The binder covers a surface where a largely nonpolar helix face lies beside polar loops and a cluster of basic side chains. That surface belongs to the target, PTS sugar transporter subunit IIA from Spirochaetales.

Target sequence: MIDRRVCTFLPESIDKFAAFGEIVRNCSVFDDIADRHGFLEAVIRREKIQSTGIGHGVAIAHGKVAHLGHTHIALGLSRDGIRFDDLFTDPVRLVFLIASCPTRQSEYVKALASILSWVHDDDLRTHLMEGDYSFPKVEAFLTMFSRQDFQPLSI

The design is a 67-residue minibinder that meets the target with its second and third helices and the acidic loop between them.

Starting sequence: EISKKLAKLEPVIKKKLKDDPETAKIFQRLYNAVFYDVSDDDDDDDGDEETVKEIIEFFEDIIDIFK

Co-folded model of the target and the binder:
């Protein structure tokens, strides 16, 4: 059900920076990134500027990657939640991680918009967090996410 | 150029959300994310036209999603 190229289950009781490391290491969608350690450092540096948590248990973290052919997104799933910042105090259970190329910024904006349109839906978000992958909206989201063809929620 | 167009949108968006402070926090976080991640890395780059269009559409869509 879950495509492990683009999704990983996060260990319990880890912090947000360890979560980014787990996602980069375990999601093979990032295998075309020559300097994955540099990508992870960029993600951490971006998070330290201002947390990428957006409330409702969701974070959308980001790192720029030179010479990347297209935008990649992976998802870390946390059962117990991860603290991201003091403004949005709900533990983050959906950690999205975007790799984007600076020369393809419109792809990043489209990917961001797509993810937001999907996770704004309370039914999708709740069922995804609870592991109900057969729920129709979750199944549709995971199918779109697997293809890395980021379209807005059209249902 | 991108910064100028985003600055025009910010007051309109804040006015729409002024009585919903939780949504305003989310929107401010998203506005800042685009600013940090999409605004020029080069001082002389005005941004490409497609990127500017996508940013404007993104925030128009976000207003509709979070109203």
């Amino acid at each position: 059900m879950i495509d492990r190229r683009v999704c990983t289950f996060l260990p319990e009781s880890i912090d947000k920076f360890a979560a980014f490391g787990e996602i980069v290491r375990n999601c093979s969608v990032f295998d075309d990134i020559a300097d994955r350690h540099g990508f992870l450092e960029a993600v951490i540096r971006r998070e330290k500027i201002q947390s990428t948590g957006i409330g409702h248990g969701v974070a959308i973290a980001h790192g720029k990657v030179a010479h990347l052919g297209h935008t990649h997104i992976a998802l870390g799933l946390s059962r117990d939640g991860i603290r991201f910042d003091d403004l949005f105090t709900d533990p983050v259970r959906l950690v999205f991680l975007i790799a984007s190329c600076p020369t393809r910024q419109s792809e990043y904006v489209k990917a961001l918009a797509s993810i937001l349109s999907w996770v704004h839906d309370d039914d999708l978000r709740t069922h995804l967090m609870e592991g109900d992958y057969s729920f129709p909206k979750v199944e549709a989201f995971l199918t779109m996410f697997s293809r890395q063809d980021f379209q807005p929620l059209s249902i | 150029e991108i910064s100028k167009k985003l600055a025009k949108l910010e007051p309109v968006i804040k006015k729409k959300l002024k009585d919903d402070p939780e949504t305003a926090k989310i929107f401010q976080r998203l506005y800042n994310a685009v600013f940090y991640d999409v605004s020029d890395d080069d001082d002389d780059d005005d941004g490409d036209e497609e990127t500017v269009k996508e940013i404007i559409e993104f925030f128009e869509d976000i207003i509709d999603i979070f109203k």

All structures here are computed, and the effect of each mutation is inferred from those models rather than measured. Each trial is compared with the parent sequence, meaning the best design up to that point, and mutations are always in the binder.

## Trial 1: A33S

A33S, in helix 2, is predicted to leave binding essentially unchanged. The alanine only grazes target R46 and Y108, while serine forms a hydrogen bond to R46. That bond may merely repay the cost of taking a hydroxyl out of water. The parent sequence keeps alanine.

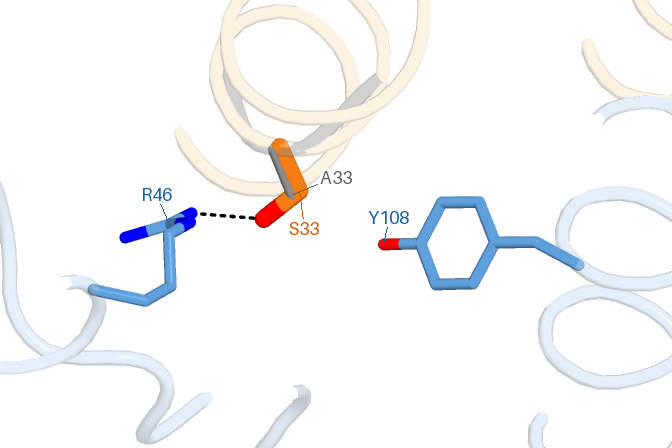
A33S beside target R46 and Y108, with the old side chain gray, the new one orange and target residues blue. Each close-up shows one of several predicted models, with close polar atoms joined by dashes; some don't hold up in repeat predictions, and the text doesn't count them.

## Trial 2: L30Y and Y36S

Together, L30Y and Y36S in helix 2 bring a large predicted loss. In the parent sequence, L30 rests on target L116, and Y36 lies across target R46, I49 and Q50. The variant cannot be placed reliably, so its contacts are unknown. Crowding at position 30 and removal of the ring at 36 are both plausible causes, and neither mutation is kept.

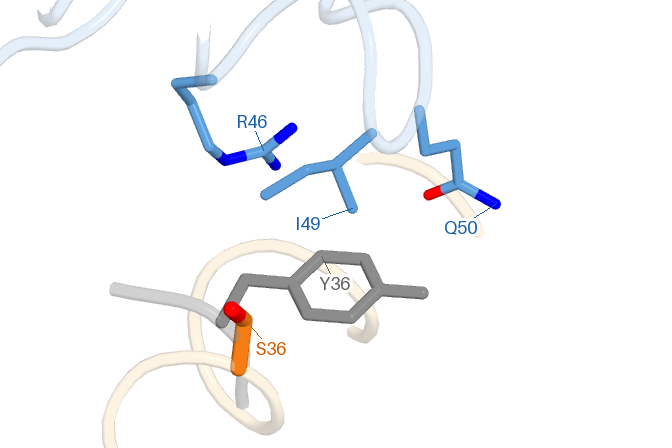
Y36S with target R46, I49 and Q50, the variant overlaid on the earlier design's pose.

## Trial 3: D46E

The loop mutation D46E makes no appreciable difference to predicted binding. Neither side chain holds a lasting contact with the target, and the charge is the same, so there is probably little for the interface to register. Aspartate stays.

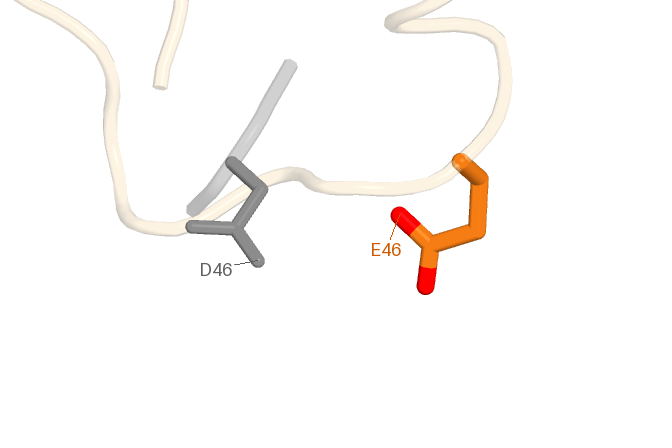
D46E, with the old binder overlaid on the new pose and no target residue near enough to draw.

## Trial 4: D43K

D43K, also in the loop, is predicted to boost binding. The aspartate has no stable partner, and lysine only brushes target P102 and T103. Next door, however, binder D42 gains a salt bridge to target K64 and packing against target P102, while binder N32 adds a hydrogen bond to target Q50. A positive charge within a run of aspartates may ease their mutual repulsion and help the loop settle. D43K enters the parent sequence.

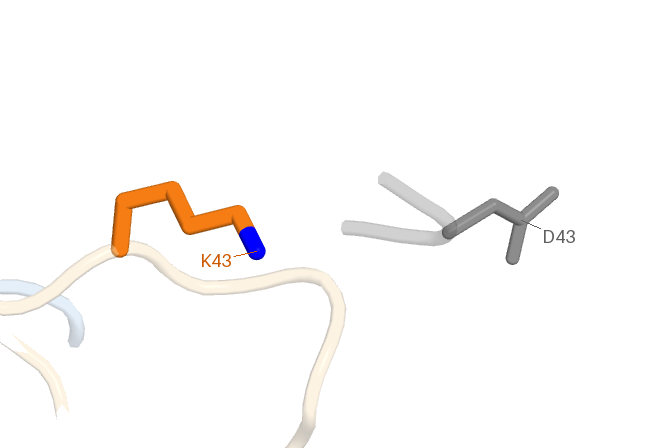
D43K, with the old binder superimposed on the new pose and no target residue within drawing range.

## Trial 5: D44N and D45E

Changing the next two loop residues, D44N and D45E, yields a predicted gain. N44 retains the aspartate's packing on target Q105 and its hydrogen bond to that backbone, and adds one to the side chain. E45 preserves a backbone-to-backbone bond with target T103, now also packs on and hydrogen bonds to that threonine, and forms a salt bridge with target R104.

An amide can donate hydrogen bonds where a carboxylate cannot, and glutamate reaches farther than aspartate, so either mutation could contribute. Both are carried forward.

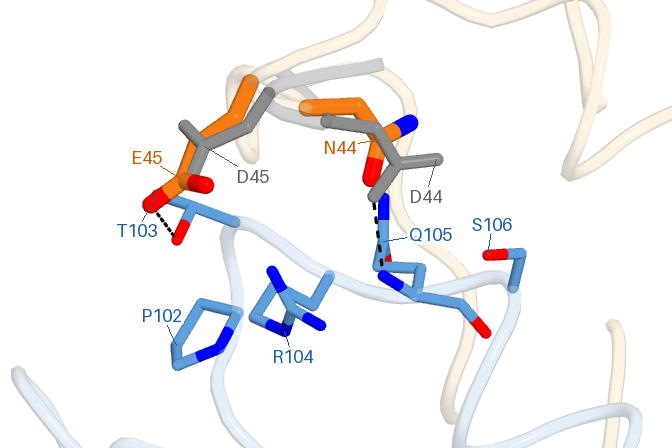
D44N and D45E alongside target P102, T103, R104, Q105 and S106.

## Trial 6: K25I and K43L

Pairing K25I in helix 2 with K43L in the loop is predicted to diminish binding. I25 touches target L87 as well as F88, the lysine's partner, while L43 gives up a faint contact with target T103. Binder R29 also loses its hydrogen bond to the backbone of target S51. The cost cannot be assigned to either mutation, and both lysines remain.

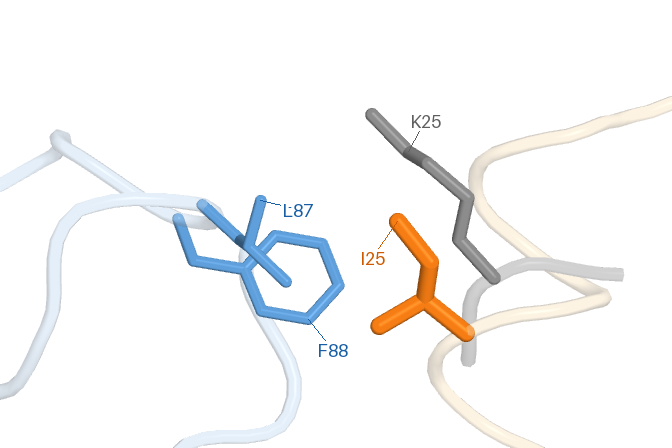
K25I next to target L87 and F88.

## Trial 7: D37V

With D37V, at the end of helix 2, predicted binding holds about level. The aspartate makes a salt bridge to target R46 and hydrogen bonds to target H62, Y108 and, through its backbone, K64. Valine instead packs against target Q105 and Y108, with a backbone hydrogen bond to Q105. The new contacts may offset the lost polar network, but D37V is not adopted.

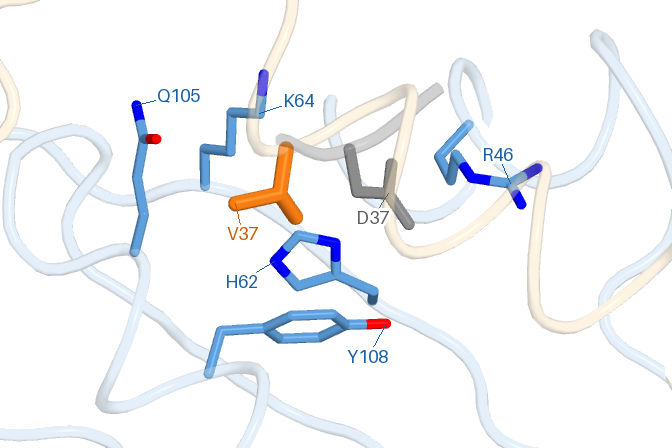
D37V among target R46, H62, K64, Q105 and Y108.

## Trial 8: D37V and E45K

Combining D37V with the loop mutation E45K produces a predicted loss. Valine makes the same contacts as when tried alone, which points to E45K. Lysine keeps the backbone bond and packing at target T103, but loses the side-chain hydrogen bond and the salt bridge to target R104, which probably repels it. The pair is discarded.

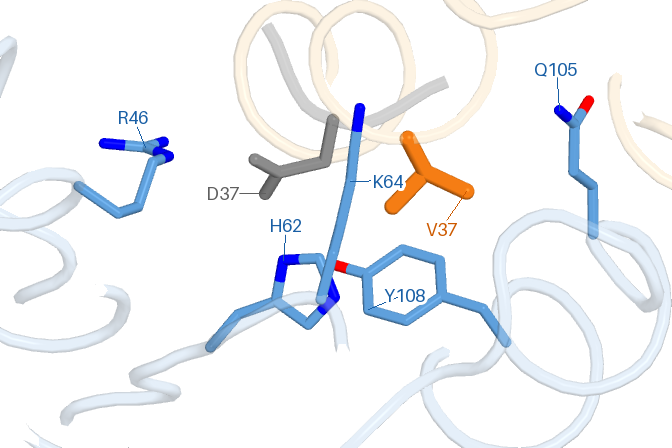
D37V in the double mutant, with target R46, H62, K64, Q105 and Y108.

## Trial 9: Y36D

Y36D, in helix 2, is predicted to diminish binding sharply. Tyrosine's packing across target R46, I49 and Q50 gives way to a salt bridge with R46, while binder D37 loses its own bridge to that arginine. A small charged group apparently cannot replace a broad aromatic surface, which may also bear on trial 2. Tyrosine is retained.

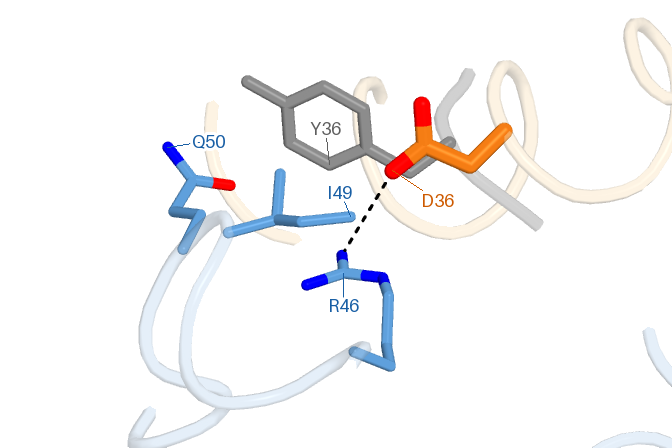
Y36D facing target R46, I49 and Q50.

## Trial 10: I65L

Near the end of helix 3, I65L is predicted to be roughly neutral. Both isomers lean on target H120 and hydrogen bond to it through their backbone, so moving the side-chain branch seems to matter little in this setting. The parent sequence stands.

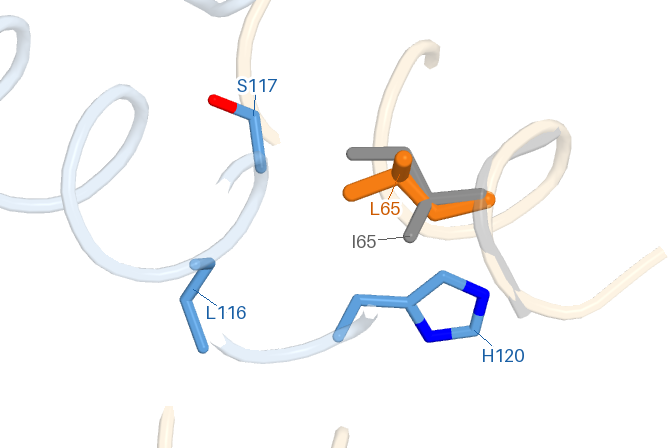
I65L near target L116, S117 and H120.

## Trial 11: N44H and I55V

N44H in the loop and I55V in helix 3 result in a predicted loss. Histidine forfeits the asparagine's hydrogen bonds and packing with target Q105 and only skims target T103. Valine, a carbon shorter than isoleucine, scarcely reaches its former packing partner, target V109. Either could be responsible, and both are dropped.

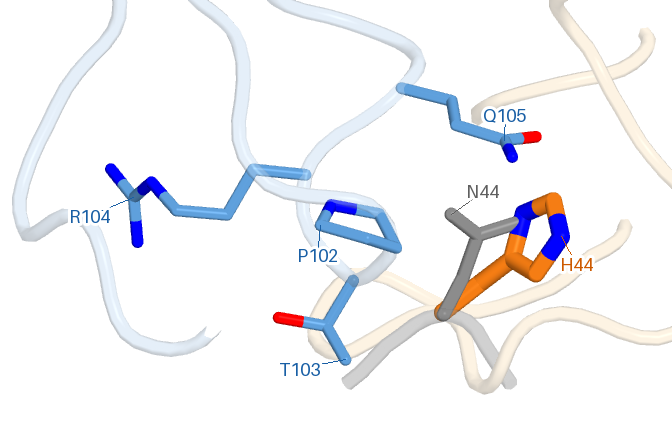
N44H with target P102, T103, R104 and Q105.

## Trial 12: A33S

Tried on the current parent sequence, A33S again brings neither a predicted gain nor a loss. As before, alanine's light touch on target R46 and Y108 becomes a hydrogen bond to R46. An added hydrogen bond need not improve a design, and alanine stays.

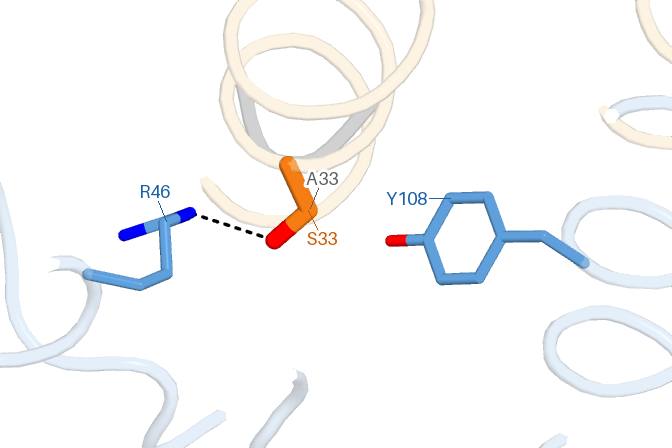
A33S in the updated binder, beside target R46 and Y108.

## Trial 13: N44E

On its own, N44E is predicted to diminish binding. Glutamate still bonds to the backbone of target Q105, but loses the packing and the side-chain hydrogen bond. Together with the aspartate and histidine variants, this suggests that the loop position suits a compact, neutral amide. N44 is kept.

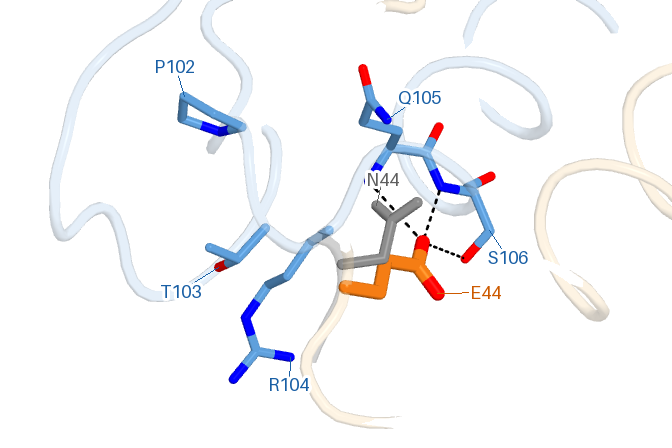
N44E along the target stretch from P102 to S106.

## Trial 14: F66Y

F66Y, at the end of helix 3, delivers a large predicted gain. Phenylalanine packs against target H120, whereas tyrosine makes only glancing contact with target L116, so the local contacts do not explain the result.

Farther away, binder R29 picks up target L87, and binder A33 gains packing on target L112 and a backbone hydrogen bond to target Y108. Binder I62 leaves target L116, and binder I65 loses its backbone bond to target H120. The binder may be seating itself a little differently, in favor of helix 2. F66Y joins the parent sequence.

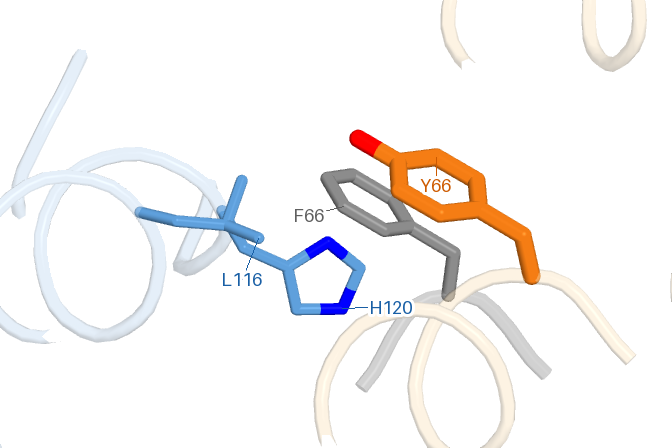
F66Y with target L116 and H120.

## Trial 15: I65L

Repeated beside Y66, I65L now gives a predicted loss and is set aside. Leucine packs on target L116 and H120 as isoleucine does, and restores the backbone bond to H120. Binder Y66 also meets that histidine, while binder A33 loses target L112. This may partly undo the shift of trial 14, a reminder that a mutation's effect can depend on its neighbors.

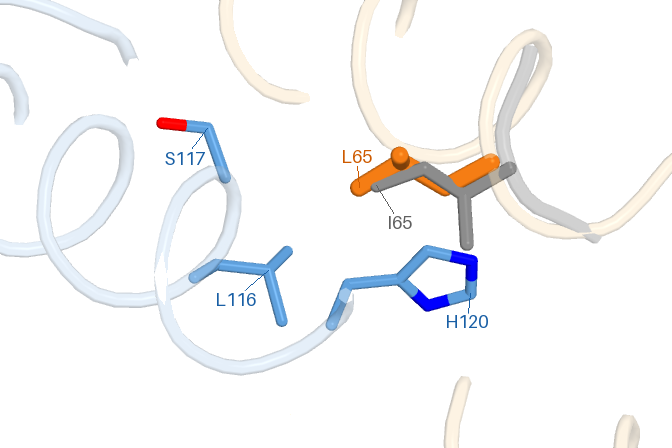
I65L in the Y66 binder, near target L116, S117 and H120.

## Trial 16: R29I and S39P

R29I in helix 2 plus S39P in the loop is predicted to diminish binding greatly. Arginine forms a salt bridge with target D85, hydrogen bonds to the backbone of target S51 and G53, and packs on target Q50, I54, L87 and F88. Isoleucine manages only faint contacts. Proline, which lacks a backbone NH, loses serine's backbone bond to target Q105. Either change could be costly, and neither is retained.

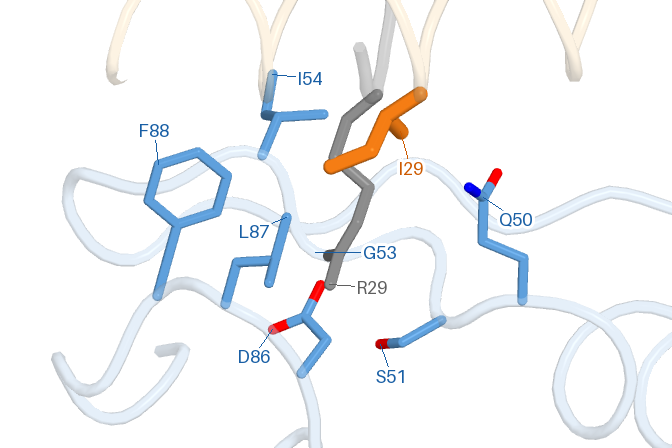
R29I amid target Q50, S51, G53, I54, L87 and F88.

## Trial 17: S39E

The single mutation S39E leads to a steep predicted loss. Glutamate keeps the backbone bond to target Q105 and adds a salt bridge to target K64, so its own contacts offer no explanation. Binder R29 and L30 both lose contact with target I54, hinting that the altered loop displaces helix 2. Serine remains.

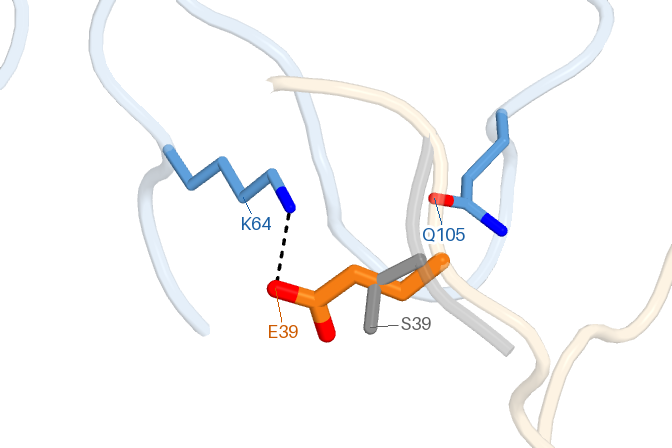
S39E beside target K64 and Q105.

## Trial 18: E50Y

For E50Y, in helix 3, the predicted loss is large. Tyrosine keeps glutamate's packing on target S106 and adds packing and a hydrogen bond with target K110. Meanwhile, binder R29 loses target I54 and L87, and binder A33 loses its bond to target Y108. Accommodating the ring may come at the expense of helix 2, and the mutation is not kept.

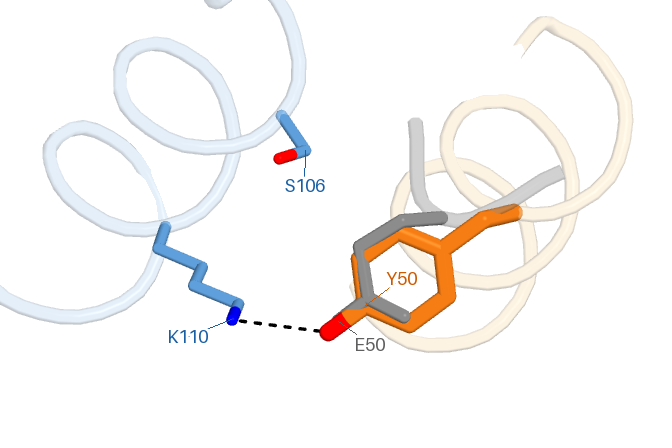
E50Y next to target S106 and K110.

## What the predictions favor

The best design carries D43K, D44N, D45E and F66Y, for a large predicted gain over the start and a confidently modelled interface.

Final sequence: EISKKLAKLEPVIKKKLKDDPETAKIFQRLYNAVFYDVSDDDKNEDGDEETVKEIIEFFEDIIDIYK

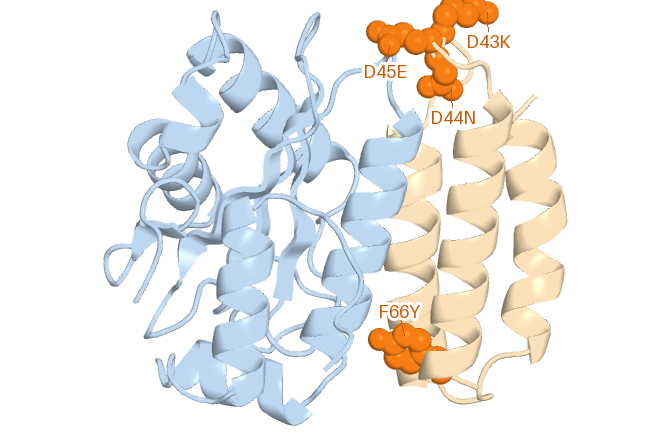
The final complex, with the target pale blue, the binder pale orange and side chains that differ from the start as orange spheres.

On binder helix 2, the predictions favor an aromatic ring at 36 to cover target R46, I49 and Q50. Arginine at 29 appears well suited to target D85 and the nearby loop backbone, although it is never changed alone. Position 33 tolerates alanine or serine, and 37 aspartate or valine.

In the binder's loop, they favor lysine over aspartate at 43, asparagine at 44 for target Q105, and glutamate at 45 for target T103 and R104. On helix 3, nonpolar I55, F58 and I65 cover the target helix from V109 to H120, and tyrosine is preferred at 66, with isoleucine beside it.

The models argue against aspartate at 36, glutamate at 39 or 44, tyrosine at 50 and probably a positive charge at 45. Several of these create an attractive local contact while helix 2 loses others, so a new salt bridge or hydrogen bond is best judged by what happens across the whole interface.